# Minibinder mutations at the HpaB interface

The surface this minibinder covers on HpaB, a bacterial type III secretion protein, has three parts: a helical face with a hydrophobic centre and a polar rim, an exposed strand edge, and a sheet bordered by acidic loops. The binder's first two helices lie on the helical face, its short strand pairs with the edge, and its last two helices reach over the sheet.

Target sequence: MISRETANTLLEEFARQQEIGPLQLDEDNYCALASADDHVVHLRFDEGQGTFIAFGSIGALSGDEEVALRELRALLTANLMWQDTQGATITLAPESDTVLLQQMWLPEQATADKLDAFLQSFALSLDFWTQRCATLGDTVMESEQPFYVKV

Starting binder, the first lead: SFSGLTGRQALQAMIDVRRDPSLSEAEKEAKLSALGEALPAAMEREPPDFEVEIVSKENQSDPLAAYEKFIARRAAQ

The predicted pose of the binder on its target:
Amino acid sequence: MISRETANTLLEEFARQQEIGPLQLDEDNYCALASADDHVVHLRFDEGQGTFIAFGSIGALSGDEEVALRELRALLTANLMWQDTQGATITLAPESDTVLLQQMWLPEQATADKLDAFLQSFALSLDFWTQRCATLGDTVMESEQPFYVKV
Amino acid sequence: SFSGLTGRQALQAMIDVRRDPSLSEAEKEAKLSALGEALPAAMEREPPDFEVEIVSKENQSDPLAAYEKFIARRAAQ
């Protein structure tokens, strides 16, 4: 559990290490980072939990109700024990068809290096799930057993 | 060996291994353990570039709008 002041210190150290402009929480405990993959990593600081929560968009449900139902089933299944999401959670934005990925930062030690590792992992997850979410509605691919490949 | 996979490829492989009915549980565990080591190595080779983005309230997006609704609900408690 860290303070808001410590959270800002970690963001400033992270920004310095990445050689990007100053980074601080705004009055709503919020900031955002863009990645080279055109994804936005939204960060909030939760004062009650004393840590960061990352979130971002990974797509939208289909306007076709039957397709959206299949998409929702697949997305909820992906959350099972967080094994396929690397600890992140897939959810919906309130009153929207927008699908979000969110993850709480739970380090053993709250350091700028650990924050960097967390943000890198979350950005990778955003990129991966954005592409996977876009294919969940493909009816032909689903009927051809699209969810596993031998390795 | 899973050396040389990109981060995306490692994530996809983990899902594929976990869901492959032709693998025994021991084979799955061995492959998942190896992929769990390969993923951090892939990310060290190709870390993402970040840019600071200060999102103004005039430039709302669905993720930011969801956060603002969350804040508003907490303030009403």

All structures and binding effects here are computed, not measured.

## p.Met43Tyr

Take p.Met43Tyr first. It is predicted to hurt binding. Met43, in binder helix 2, rests against target Gln120, Ser121 and Leu124. The mutant cannot be placed reliably on HpaB, so its contacts are unknown, but a rigid ring may fit poorly where flexible methionine adapts. Met43 stays.

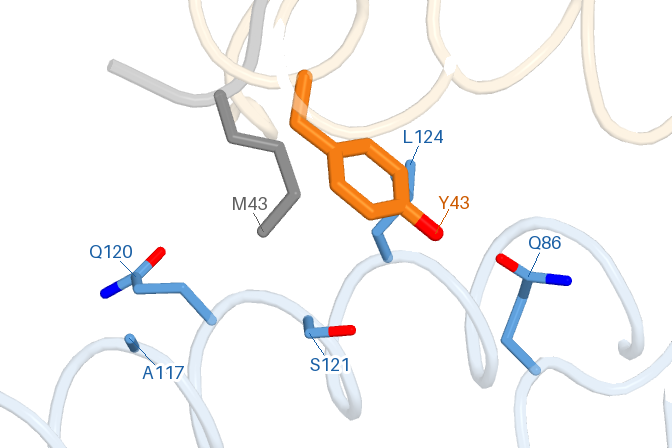
p.Met43Tyr, with the old side chain gray, the new one orange, and target residues including Gln120, Ser121 and Leu124 blue. Throughout, dashed lines are the polar contacts of just the one model drawn; the discussion ignores those that don't recur across predictions.

## p.Arg19Asn

The helix 1 mutation p.Arg19Asn weakens predicted binding. Binder Arg19 forms a salt bridge with target Asp84, although it also lies near the positive target Arg132. No dependable complex emerges with asparagine. Losing the bridge probably costs more than easing the repulsion saves, and Arg19 is kept.

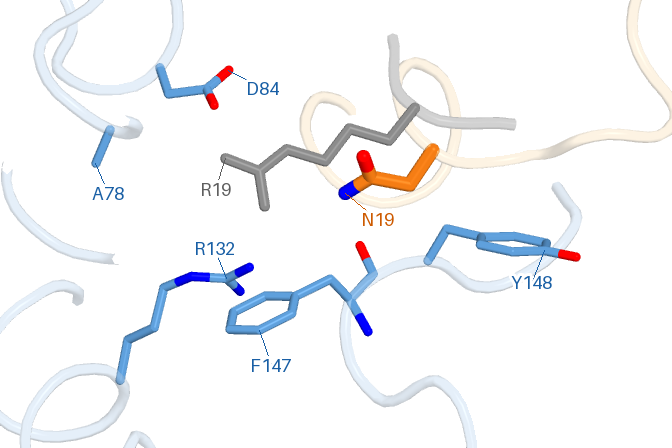
p.Arg19Asn overlaid on the earlier pose, near target Asp84 and Arg132.

## p.Leu11Ser

The outcome of p.Leu11Ser is a predicted loss of binding. Leu11, in binder helix 1, nestles among target Gln86, Leu124 and Phe128. The mutant's placement is uncertain, but small, polar serine would likely leave this largely hydrophobic patch unfilled. The mutation is dropped.

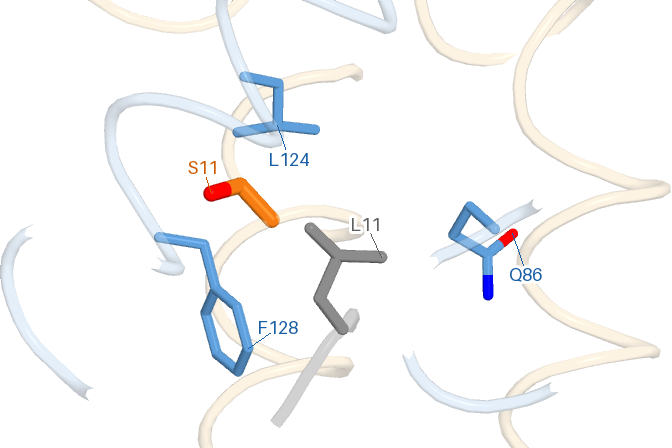
p.Leu11Ser overlaid on the earlier pose, with target Gln86, Leu124 and Phe128.

## p.Pro47Thr

As long as p.Pro47Thr is included, the binder is expected to underperform the current lead. Pro47, in the loop before the binder's strand, only grazes target Gln120, yet the mutant has no trustworthy docking arrangement. Contacts do not explain this; proline's restricted backbone may shape the loop. Pro47 stays.

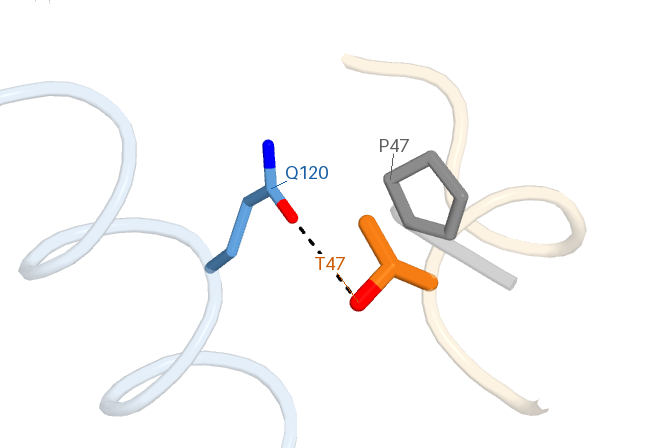
p.Pro47Thr beside target Gln120.

## p.Arg18Gly

The p.Arg18Gly mutant is predicted to be less able to bind. Arg18, in binder helix 1, lies against target Gln83 and pairs with the charge of target Asp84. Glycine has no side chain to do either and may also loosen the helix, though the mutant's bound position is unresolved. Arg18 is retained.

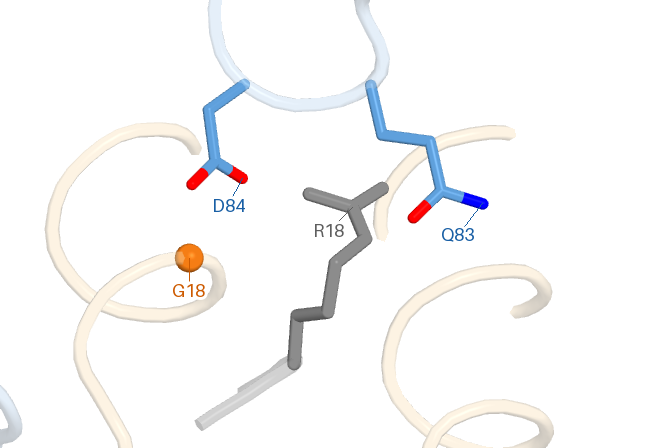
p.Arg18Gly overlaid on the earlier pose, with target Gln83 and Asp84.

## p.Ile71Val

With p.Ile71Val installed, predicted binding is about equivalent. Neither side chain at this position in binder helix 4 makes lasting contact with HpaB, so removing a methyl group plausibly matters little. Binder Glu53 picks up a contact with target Ala34, but the current lead stands.

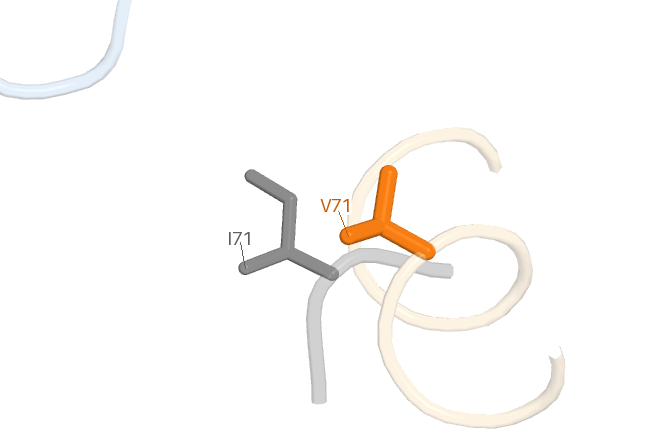
p.Ile71Val, with the old binder overlaid on the new pose and no target residue close enough to draw.

## p.Leu64Arg

Consider p.Leu64Arg. It is predicted to help binding greatly. Leu64, in binder helix 4, leans on target Tyr30. Arginine preserves that contact and adds salt bridges to target Asp26 and Asp28, so matching this acidic loop's charge probably drives the gain. Elsewhere the binder gains contacts with target Ala34 and His42 and gives up others with target Ala93 and Pro94. This mutant becomes the current lead.

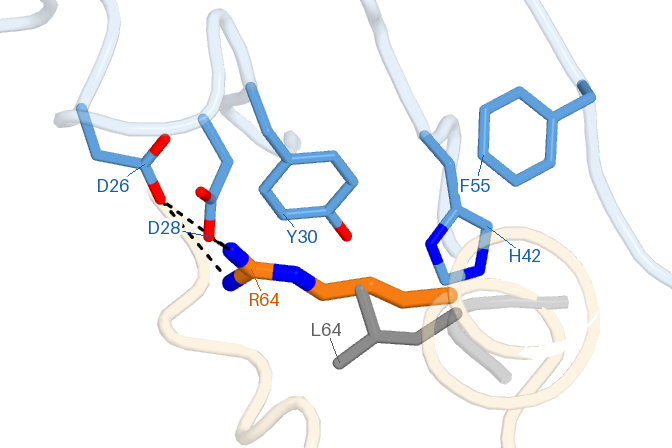
p.Leu64Arg with target Asp26, Asp28 and Tyr30.

## p.Tyr67Arg

The helix 4 mutation p.Tyr67Arg strengthens predicted binding. Binder Tyr67 sits against target Arg44 and Phe55, whereas arginine hydrogen-bonds to target His39 and the backbone of target Asp38. A long hydrogen-bond donor seems well suited to this polar edge of the sheet. Nearby, binder Arg64 loses its bridge to target Asp26, binder Gln60 gains a hydrogen bond to that aspartate, and binder Lys57 pairs with target Glu27. The mutation joins p.Leu64Arg in the current lead.

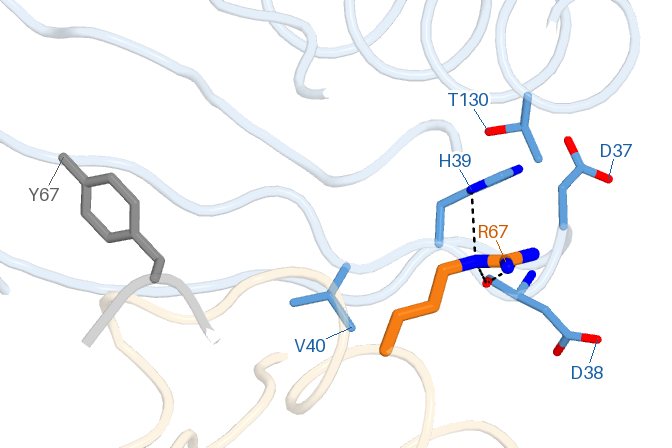
p.Tyr67Arg near target Asp38 and His39, with the old binder overlaid on the new pose.

## p.Gln60Ile

The outcome of p.Gln60Ile is a large loss of computed binding. Gln60, in binder helix 3, touches target Tyr30 and hydrogen-bonds to target Asp26. Isoleucine keeps only the tyrosine contact, and binder Pro63 slips away from target Gly56 and Ser57. The acidic loop appears to prefer a polar neighbour, and Gln60 stays.

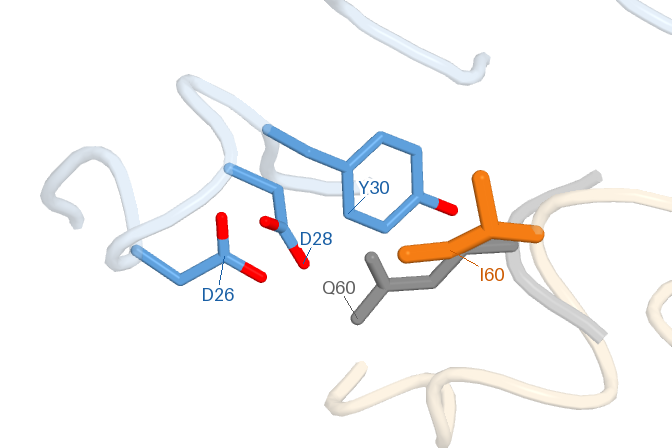
p.Gln60Ile with target Asp26, Asp28 and Tyr30.

## p.Pro48Ile

As long as p.Pro48Ile is included, the binder is expected to outbind the current lead. In the binder's loop, Pro48 contacts target Gln120 and Ala123. Isoleucine reaches across target Ser35, Ala123 and Leu124, while its backbone hydrogen-bonds to target Gln120. The gain may come from fuller hydrophobic packing and from a backbone NH, which proline lacks. The mutation is carried forward with both arginines.

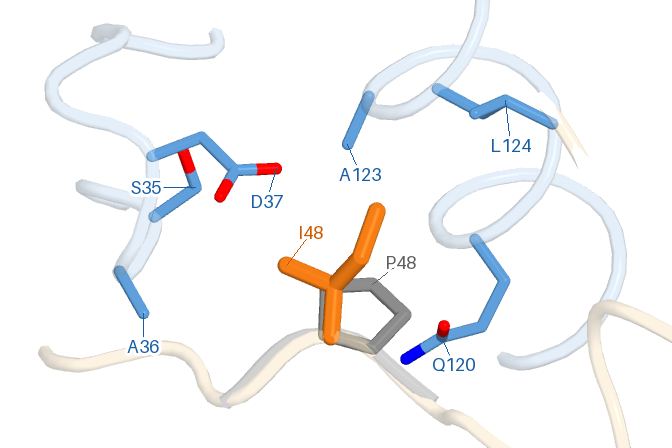
p.Pro48Ile among target Ser35, Gln120, Ala123 and Leu124.

## p.Pro47Thr beside binder Ile48

The p.Pro47Thr mutation, in this new background, is predicted to leave the binder less able to bind. Threonine, like proline, only brushes target Gln120. More distant contacts shift: binder Arg8 trades its hydrogen bond to target Gln131 for a salt bridge with target Asp37. This suggests an indirect effect through loop shape. Pro47 is kept.

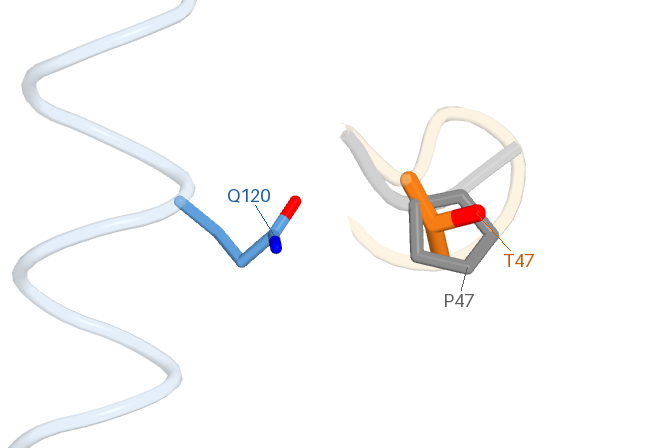
p.Pro47Thr next to target Gln120.

## p.Gly7Ala

With p.Gly7Ala installed, the design is modelled as a roughly equivalent binder. Gly7, in binder helix 1, scarcely reaches target Leu124, and alanine's methyl group settles against it. The added contact is apparently too small to matter, and the mutation is not adopted.

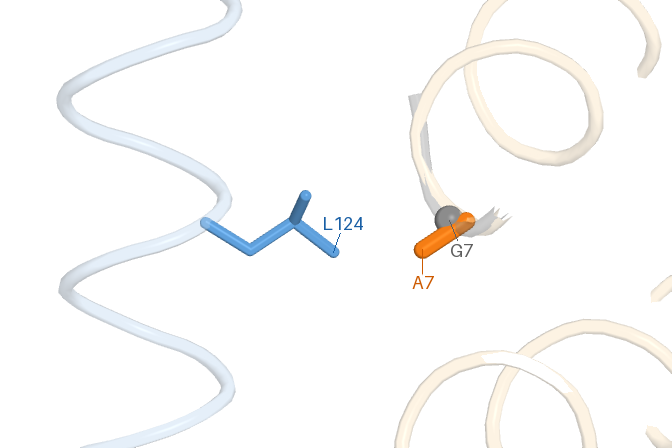
p.Gly7Ala beside target Leu124.

## p.Ile15Arg

Let's talk about p.Ile15Arg. It is predicted to hurt binding severely. Ile15, in binder helix 1, fits among target Asp84, Phe128, Trp129 and Arg132. Arginine retains only Phe128 from that group and hydrogen-bonds to target Gln86, while binder Leu11 and Gln12 both lose contact with target Phe128. A long, charged side chain probably disrupts packing across this aromatic patch. Ile15 stays.

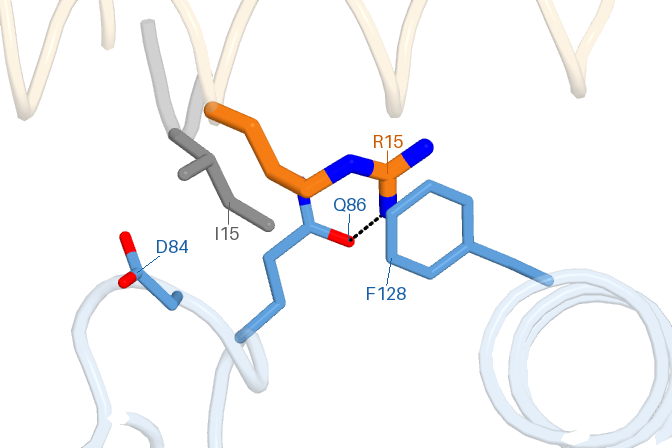
p.Ile15Arg near target Asp84, Gln86 and Phe128, with the old binder overlaid on the new pose.

## p.Arg74Lys

The helix 4 mutation p.Arg74Lys leaves predicted binding essentially as is. Binder Arg74 forms a salt bridge with target Asp38 and a hydrogen bond to the backbone of target Ala36. Lysine keeps just the bridge, suggesting that a positive charge suffices here. The current lead is unchanged.

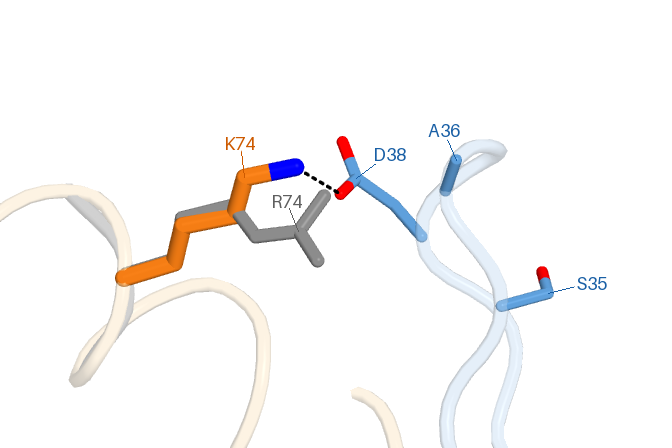
p.Arg74Lys with target Ser35, Ala36 and Asp38.

## p.Pro47Ile

The outcome of p.Pro47Ile is a steep drop in predicted binding. Binder Pro47 has only a glancing contact with target Gln120 to lose, but the mutant cannot be docked convincingly. The substitution that helps at neighbouring binder position 48 does not transfer, perhaps because the loop depends on this proline's ring. Pro47 remains.

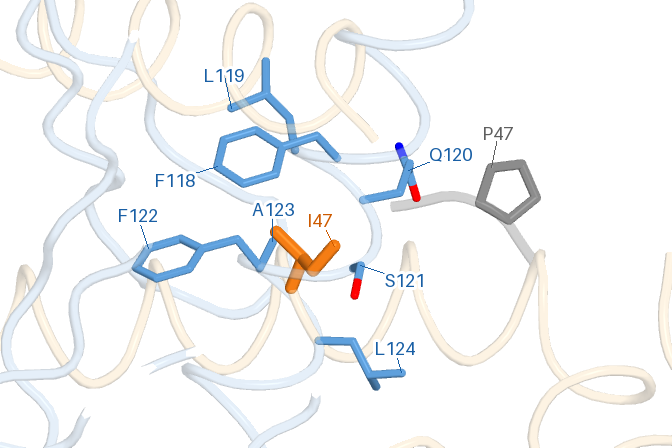
p.Pro47Ile overlaid on the earlier pose, beside target residues Phe118 through Leu124.

## p.Arg8Met

As long as p.Arg8Met is included, predicted binding tracks the current lead closely. Arg8, in binder helix 1, lies on target Phe128 and hydrogen-bonds to target Gln131. Methionine instead spreads over target Leu124, Asp127, Phe128 and Gln131, so broader packing may offset the lost bond. The current lead keeps Arg8.

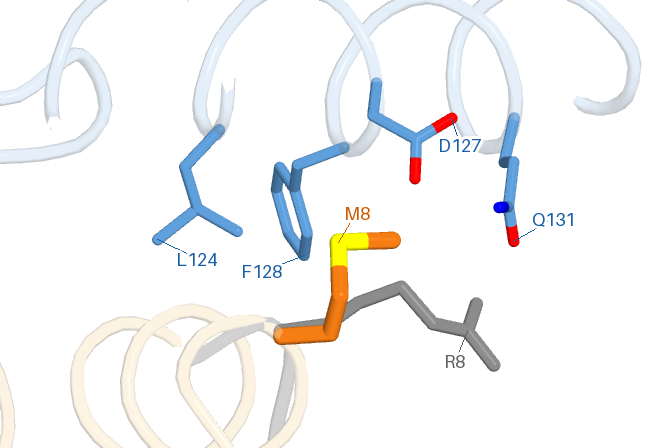
p.Arg8Met with target Leu124, Asp127, Phe128 and Gln131.

## p.Arg18Asp

The p.Arg18Asp mutant is predicted to be far less able to bind. In the current lead, binder Arg18 bridges to target Asp84 and hydrogen-bonds to the backbone of target Gln83. Aspartate pairs with target Arg132 instead, and binder Gln12 loses its hold on target Phe128 and Arg132. Together with the glycine result, this points to the importance of the original bridge, which the new one does not make up for. Arg18 stays.

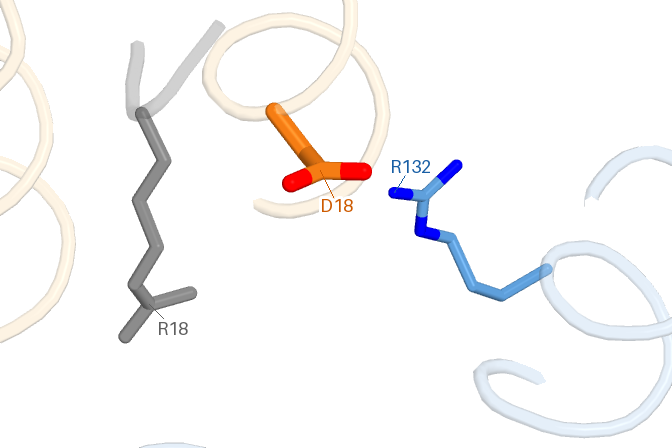
p.Arg18Asp near target Arg132, with the old binder overlaid on the new pose.

## p.Pro63Trp

With p.Pro63Trp installed, the design is modelled as a greatly inferior binder. Pro63, in binder helix 4, sits on target His42, Phe55, Gly56, Ser57 and Leu100. Tryptophan instead meets target Ala93, Pro94, Thr98 and Leu100, with a backbone hydrogen bond to that threonine, and binder Arg67 loses its hydrogen bonds to target Asp38 and His39. The bulky ring probably displaces the helix. Pro63 is retained.

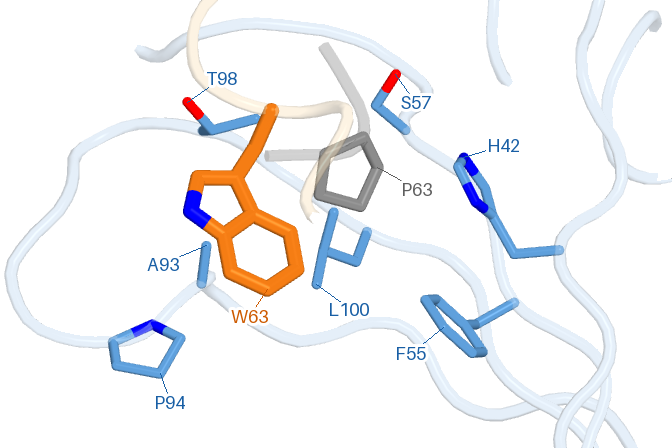
p.Pro63Trp among target His42, Phe55, Pro94, Thr98 and Leu100.

## p.Pro47Ala

Now consider p.Pro47Ala. It is predicted to hurt binding badly. Binder Pro47 merely skims target Gln120, yet alanine yields no reliable complex. Small, polar and bulky hydrophobic replacements all fare worse, which suggests that proline's backbone geometry is what counts. The mutation is dropped.

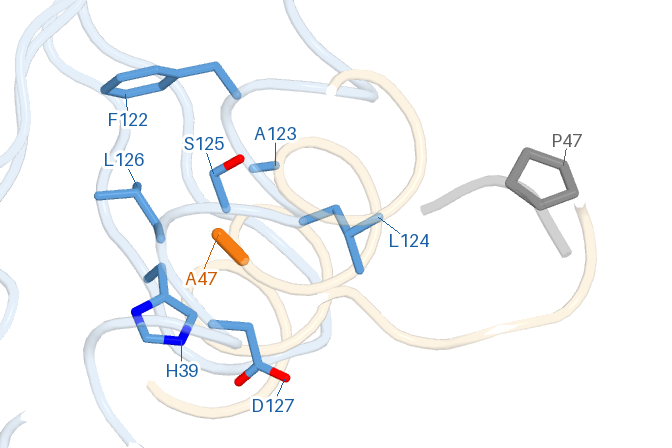
p.Pro47Ala overlaid on the earlier pose, near target His39, Ala123, Leu124 and Asp127.

## p.Leu64Arg, p.Tyr67Arg and p.Pro48Ile together

The best design carries these three mutations. It is predicted to bind far better than the starting binder, and its interface is modelled with confidence.

Final sequence: SFSGLTGRQALQAMIDVRRDPSLSEAEKEAKLSALGEALPAAMEREPIDFEVEIVSKENQSDPRAAREKFIARRAAQ

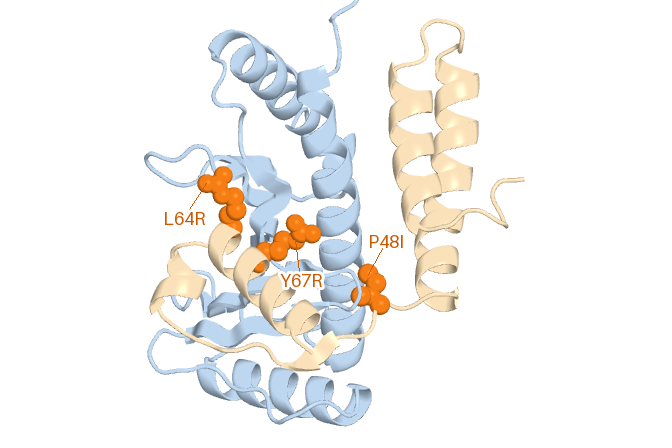
The whole final complex, with HpaB pale blue, the binder pale orange, and side chains that differ from the start as orange spheres.

## What HpaB wants from a binder

On the helical face, the predictions favor hydrophobic binder residues Leu11, Ile15 and Met43 over the patch formed by target Leu124, Phe128 and Trp129, with binder Arg18 and Arg19 supplying positive charge to target Asp84.

At the strand edge, they favor proline at binder position 47 followed by hydrophobic isoleucine at 48. Binder Asp49, Glu51 and Glu53 pair backbone to backbone with target Ala36, Ala34 and Ala32, and binder Phe50 and Val52 add hydrophobic packing, although no mutant tests these residues.

Over the sheet and acidic loops, they favor polar Gln60, compact Pro63, and arginines at binder positions 64 and 67. Binder Arg64 arrives with salt bridges but contacts only target Ala60 in the final complex, so its exact role is uncertain. The tested swaps at binder positions 7, 8, 71 and 74 make little difference.

The predictions argue against polar or charged residues in the binder's hydrophobic centre, large rings at positions 43 and 63, a hydrophobic replacement at 60, loss of positive charge at 18 or 19, and replacing Pro47.